The target is methoxy mycolic acid synthase 1 from the Terrabacteria group, and the sequence here may cover just one domain. Its binding site is a strand whose backbone is open to pairing, flanked by helices and loops that present aromatic and basic side chains.

Target sequence: MTLEQAQIAKVDLALDSLDLAPGMTLLDIGCGWGSTLKRAIQRYDVHVIGLALNLNQHAYTQQLLDRLDTDRCRRVLLCGWEQFDEPVDRIVSIEAFEAFGKQRYAAFFEMAYTSLPRKGRMVLETIFTQSKRSYD

Starting minibinder, 84 residues: HEKYIDLLKLLKAIDKKLEEEPGKDWLVVIIIEKGDVEDENEDVDDFVDATISDIESAEDISAKPIEQKSDNYKVIIIFVPLNN

Modelled complex:
Amino acid sequence: MTLEQAQIAKVDLALDSLDLAPGMTLLDIGCGWGSTLKRAIQRYDVHVIGLALNLNQHAYTQQLLDRLDTDRCRRVLLCGWEQFDEPVDRIVSIEAFEAFGKQRYAAFFEMAYTSLPRKGRMVLETIFTQSKRSYD
Amino acid sequence: HEKYIDLLKLLKAIDKKLEEEPGKDWLVVIIIEKGDVEDENEDVDDFVDATISDIESAEDISAKPIEQKSDNYKVIIIFVPLNN
Repeated sequence: MTLEQAQIAKVDLALDSLDLAPGMTLLDIGCGWGSTLKRAIQRYDVHVIGLALNLNQHAYTQQLLDRLDTDRCRRVLLCGWEQFDEPVDRIVSIEAFEAFGKQRYAAFFEMAYTSLPRKGRMVLETIFTQSKRSYD
Repeated sequence: HEKYIDLLKLLKAIDKKLEEEPGKDWLVVIIIEKGDVEDENEDVDDFVDATISDIESAEDISAKPIEQKSDNYKVIIIFVPLNN
């Protein structure tokens, strides 16, 4: 398996675990350069909201999504999950677990609980290596 | 208002997997479903089985429900070995 194939499989595993259906709204916390959002739109026909960490990611990802052939909403916000307060159907966050910090986890899960409907899903996906055990 | 996931149980499960198979790296997928009071009869094992049936890529996949303080969440942690 090539590095590119591993990255696509990682994104697809997270999205397949969310039980997505057309017309749902997906929130991607820490959307980076938009690969997860693009994949979600093209494979699952969903509305997307991406939370970008910086201006460059925001600008690039919004432009990427605007060029896609879809009528679904495509919003990229330059904000953290701490400022997000809109209802969504599904939440995904890839490589975000170690960045939250232990003191903010309670607030994070409260944001997710408030934003999701009953039976809504969130998927957190990350790579754990021997070096990542230092986050304990 | 038991809205929190027991993060210590998640971290301990991850640490245990790393200790059991040293030298391996893992893709860790945490699947969290918000509870539904009207479906309190839903079997966690059925949720785990349905989730695993959609995963074809790894021979060492394990899925483990994570005990919560309340029934407001169902939580599964999935370990997928990386080939590097």

All structures and binding outcomes here are computed predictions, not measurements.

The binder's first strand, W26 to K34, pairs with the target strand from F128 back to K119. Its first helix lies against target F97, Y105 and F128. Each variant is built on and compared with the incumbent, the best design so far, and its mutations carry forward only if predicted binding improves.

## Variant 1: W26F and D36E

With W26F and D36E present, the binder's hold is predicted to stay about the same. Binder position 26, in the first strand, hydrogen bonds to target F128 backbone to backbone, which either aromatic residue can do. In the following loop, E36 still touches target R118 but lacks the salt bridge of D36, suggesting that this bridge is dispensable.

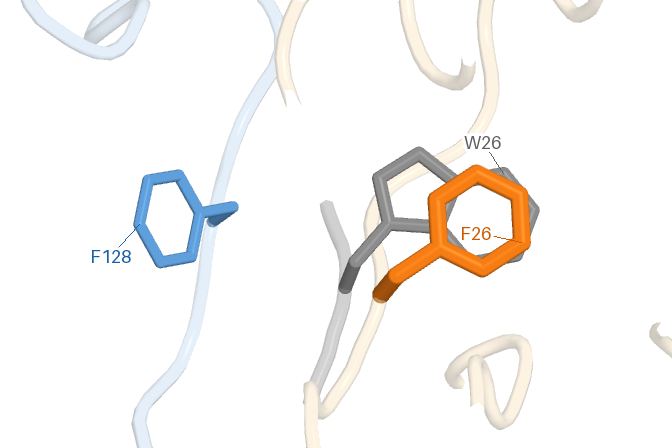
W26F beside target F128, with the old side chain gray, the new one orange and the target blue. Each close-up shows one of several predicted models, with close polar atoms joined by dashes; the text goes by what most predictions agree on, which may be fewer bonds.

## Variant 2: I14W and I55G

I14W and I55G likely make a poorer binder than the incumbent. In the first helix, tryptophan keeps isoleucine's contact with target F128 and also reaches F97 and T126. In the second, glycine gives up target L13. The large ring may crowd the interface, or the flexible glycine may destabilize its helix.

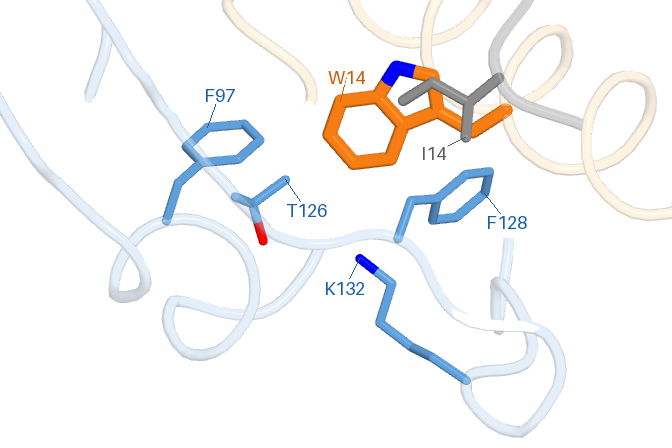
I14W among target F97, T126, F128 and K132.

## Variant 3: D25L and D39E

One would expect the D25L and D39E variant to bind about as tightly as the incumbent. Both positions lie in loops. Leucine stays against target T129 and adds the nonpolar I127, while glutamate loses aspartate's salt bridge to target K119. The effects may cancel, or both may be small.

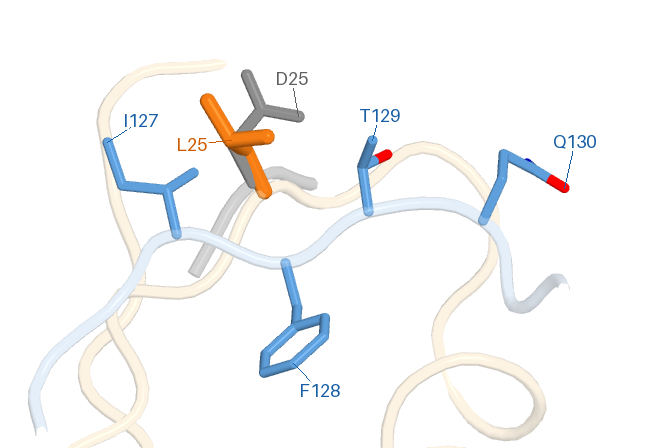
D25L beside target I127, F128, T129 and Q130.

## Variant 4: Y4F and L18K

Predicted affinity following Y4F and L18K is essentially unchanged. In the binder's opening loop, the ring meets target A106 with or without its hydroxyl. In the first helix, position 18 moves from target R133 to F128 and Q130. Binder D15 and E19 both lose their salt bridges to R133, so these may be worth little, as is common for charge pairs exposed to water.

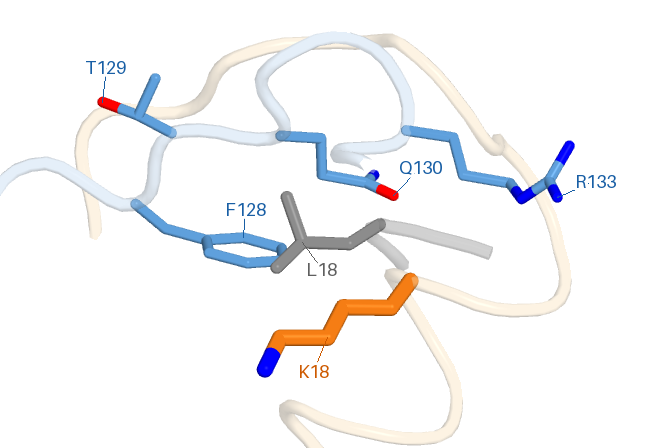
L18K near target F128, T129, Q130 and R133.

## Variant 5: K3R and F47I

With K3R and F47I, the modelled association seems to hold. Arginine in the opening loop rests against target Y113 and forms a salt bridge with target E110. In the second helix, isoleucine only grazes target R121, where phenylalanine made fuller contact. This loss may offset the gain.

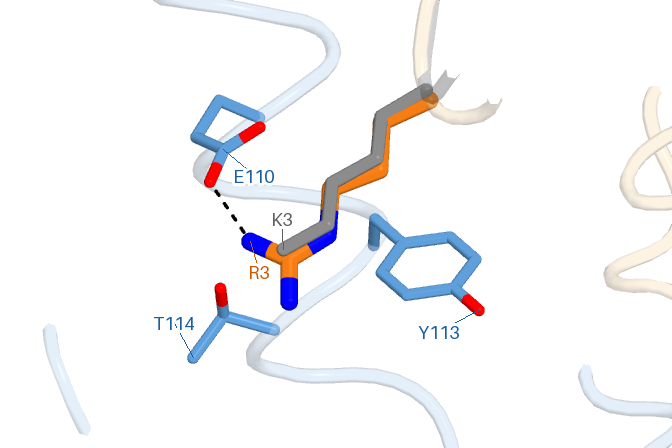
K3R near target E110, Y113 and T114.

## Variant 6: L7A and I14P

With L7A and I14P, the binder's predicted hold loosens. Both first-helix positions lose their target partners, F97 and Y105 for position 7 and F128 for position 14, and the binder shifts on the site. Alanine offers little nonpolar surface and proline disrupts helices, so either could be responsible.

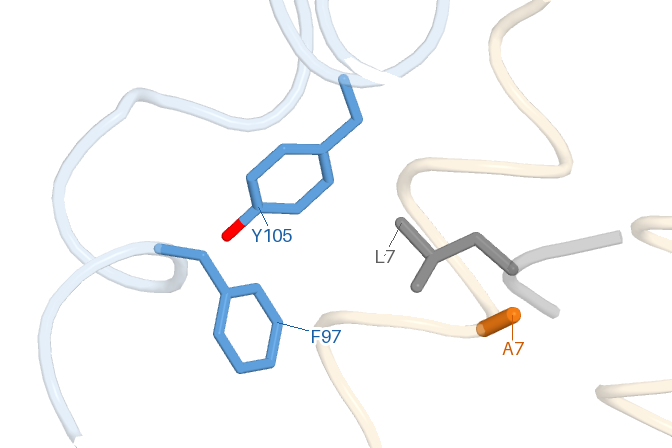
L7A beside target F97 and Y105.

## Variant 7: L18F and K34T

Given L18F and K34T, the binder is predicted to keep much the same grip. In the first helix, F18 trades target R133 for F128, T129 and Q130. At the end of the first strand, threonine keeps lysine's backbone bonds to target K119 and G120 and its contact with Y113 and L116. Backbone pairing probably matters more here than the positive charge.

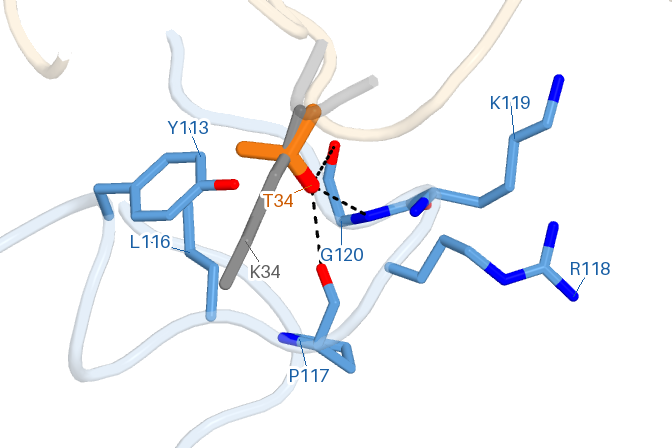
K34T beside target Y113 and L116 through G120.

## Variant 8: I5H and V28S

A binder carrying I5H and V28S is predicted to be weaker than the incumbent. Histidine in the opening loop loses isoleucine's contact with target F109. Serine in the first strand keeps the backbone bond to target T126 and still meets F128, but it is polar and favors strands less than valine does. Further along, binder I32 loses side-chain contact with target M122 and L124. Poorer nonpolar packing is a plausible cause, though neither mutation is tested alone.

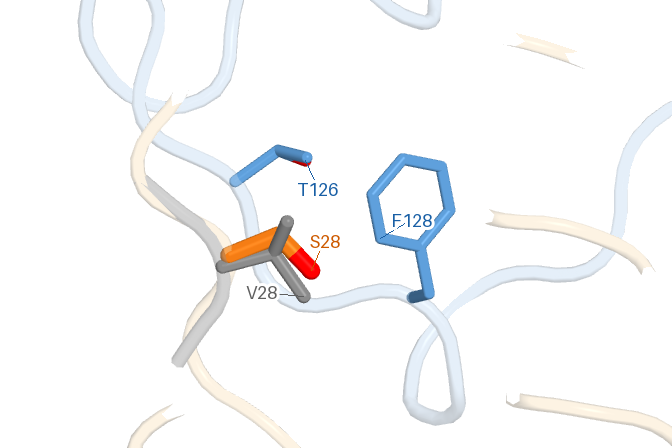
V28S beside target T126 and F128.

## Variant 9: Y4M and Y73V

The Y4M and Y73V variant is expected to bind about as well as the incumbent. Methionine in the opening loop leaves target A106 for F109 and Y113. In the third strand, valine still touches target Y113 but cannot make tyrosine's hydrogen bond to the F109 backbone. This patch appears to accept varied nonpolar partners.

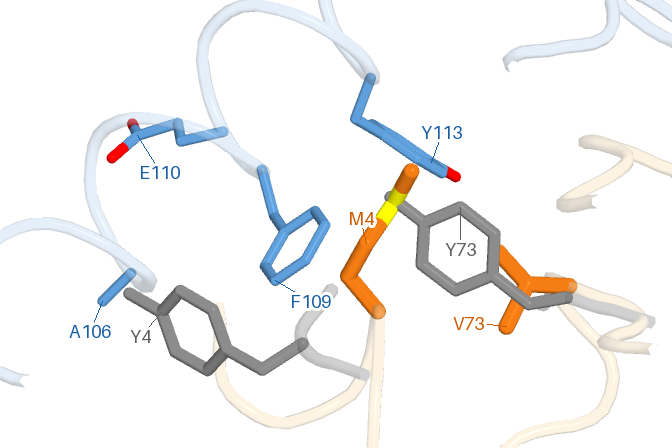
Y4M and Y73V near target A106, F109, E110 and Y113.

## Variant 10: L8D and I78L

Computed affinity following L8D and I78L turns out higher, and this variant becomes the incumbent. Position 8, in the first helix, has no stable target contact before or after, and L78, in the third strand, only comes to brush target S17. Elsewhere, binder I32 gains target F109 and binder L18 gains a backbone hydrogen bond to target Q130, while some contacts with target R121 and R133 disappear. The mutated residues' own contacts do not explain the gain, which may be indirect.

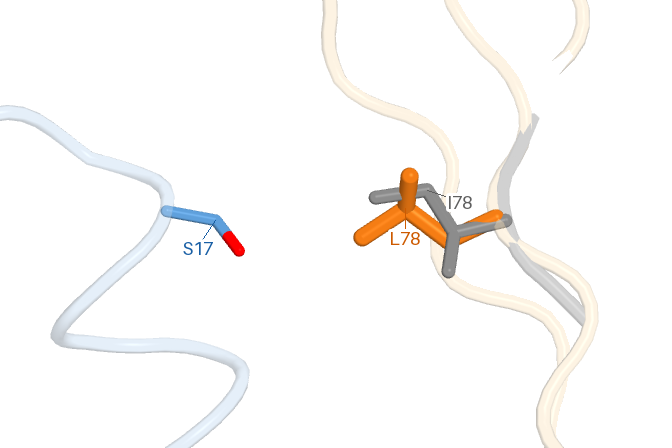
I78L near target S17.

## Variant 11: I5A and V80A

With I5A and V80A, the predicted association seems on par with that of the new incumbent. Alanine in the opening loop still reaches target F109, as histidine did not in variant 8. Position 80, in the third strand, remains at the fringe of target L13. Neither position seems to need a branched side chain.

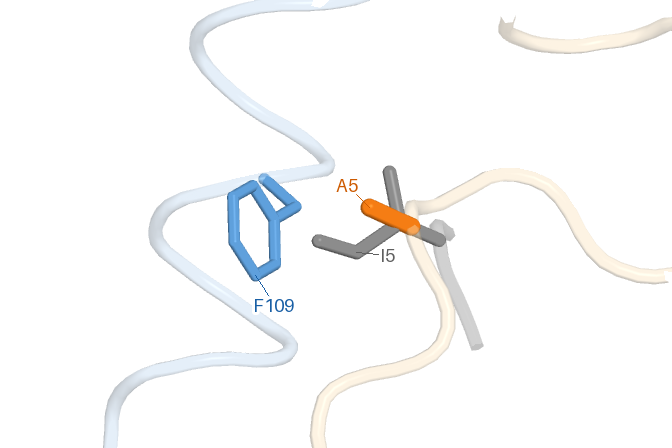
I5A beside target F109.

## Variant 12: E21N and I32F

With E21N and I32F, the modelled hold is about the same. Loop position 21 only skims target Q130 either way. In the first strand, phenylalanine keeps isoleucine's contacts with target F109 and M122 and adds L124. Binder I30 loses L124, however, so the ring may simply redistribute the packing.

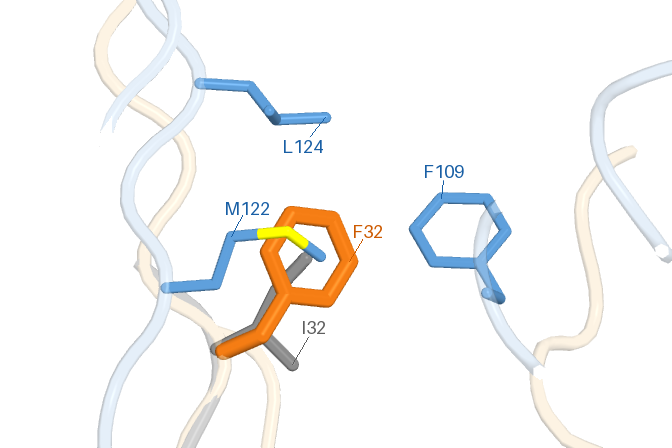
I32F among target F109, M122 and L124.

## Variant 13: W26F and A50S

Provided W26F and A50S are present, the binder's hold is predicted to tighten greatly, and both join L8D and I78L in the incumbent. F26 keeps the first strand's backbone bond to target F128, and position 50, in the second helix, still has no lasting target contact. The new contacts are in the first helix, where L7 reaches target F108 and L124, and L11 meets target F97. Better seating of this helix may explain the gain. W26F brought no improvement alongside D36E in the starting design, so it cannot be credited alone.

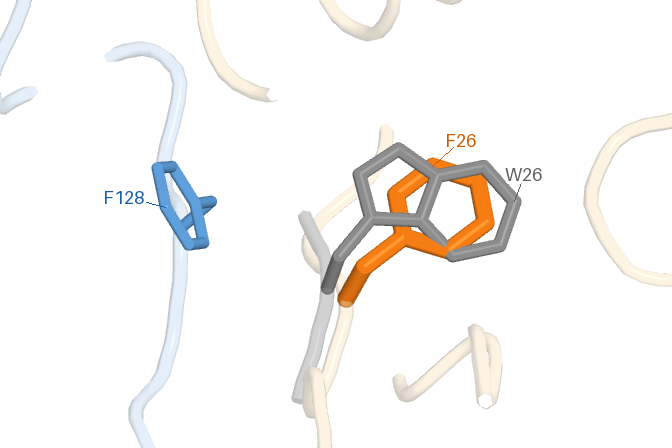
W26F beside target F128.

## Variant 14: F26P and I61P

F26P and I61P are predicted to make a far poorer binder. Proline has no amide hydrogen to donate and fits a paired strand badly, and position 26 loses its backbone bond to target F128. This is the likeliest cause, although P61, in a loop that makes no stable target contact, could also strain the fold.

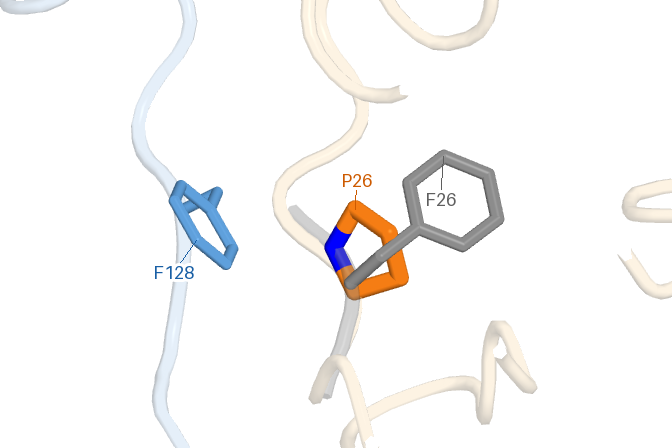
F26P beside target F128.

## Variant 15: D15E and L18P

One would expect the D15E and L18P variant to bind more weakly than the incumbent. In the first helix, E15 stays against target F128 but loses the salt bridge to R133, while position 18 slips from target F128 to Q130. Earlier variants tolerated losing that bridge, and accepted lysine or phenylalanine at 18, which points to helix distortion by proline.

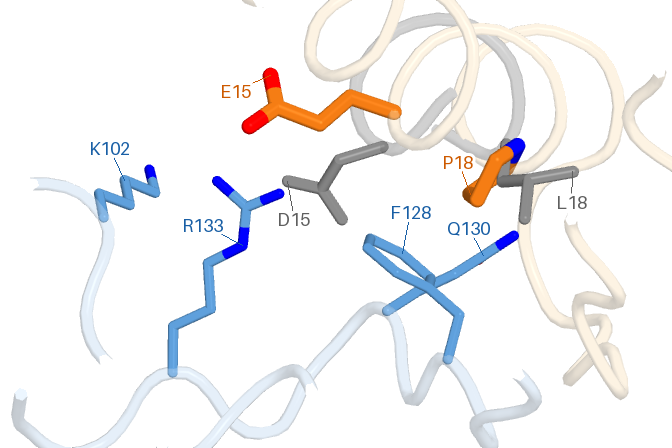
D15E and L18P with target K102, F128, Q130 and R133.

## Variant 16: E19M and E38R

Predicted affinity following E19M and E38R turns out far lower. Position 19, in the first helix, has only glancing contact with target R133 before and after. In a binder loop, R38 brings a positive charge close to target R118. Binder L7 also loses target F108 and L124, and binder L11 loses target F97, the very contacts gained in variant 13. Charge repulsion and an unseated helix may both contribute.

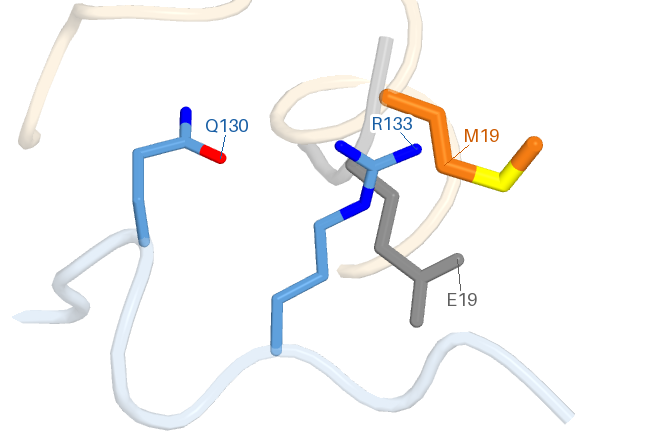
E19M near target Q130 and R133.

## What the target wants

The best design is variant 13, which carries L8D, W26F, A50S and I78L. It is predicted to bind far better than the start, with a confidently modelled interface.

Final sequence: HEKYIDLDKLLKAIDKKLEEEPGKDFLVVIIIEKGDVEDENEDVDDFVDSTISDIESAEDISAKPIEQKSDNYKVIILFVPLNN

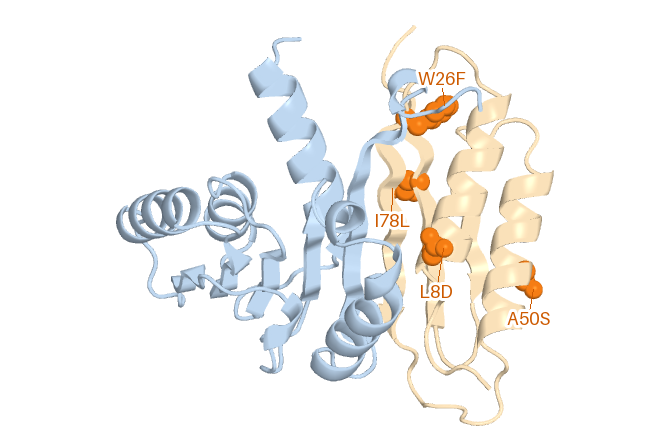
The final complex, with the target pale blue, the binder pale orange and side chains that differ from the start as orange spheres.

The predictions favor an unbroken binder strand whose positions 26, 28, 30, 32 and 34 pair with the backbone of target F128, T126, L124, M122 and K119/G120. An aromatic residue suits 26, valine suits 28, isoleucine or phenylalanine fits 32, and lysine or threonine fits 34.

They also favor a nonpolar helix face, with binder L7 against target Y105, F108, F109 and L124, binder L11 against target F97 and Y105, and binder I14 against target F128. The four retained mutations are best kept together, since they came in pairs and seem to act indirectly.

Individual salt bridges at the rim appear expendable. With the caution that every mutation had a partner, the predictions disfavor proline in the pairing strand or first helix, small or polar replacements at binder positions 7, 28 and 55, tryptophan at 14, and added positive charge beside target R118.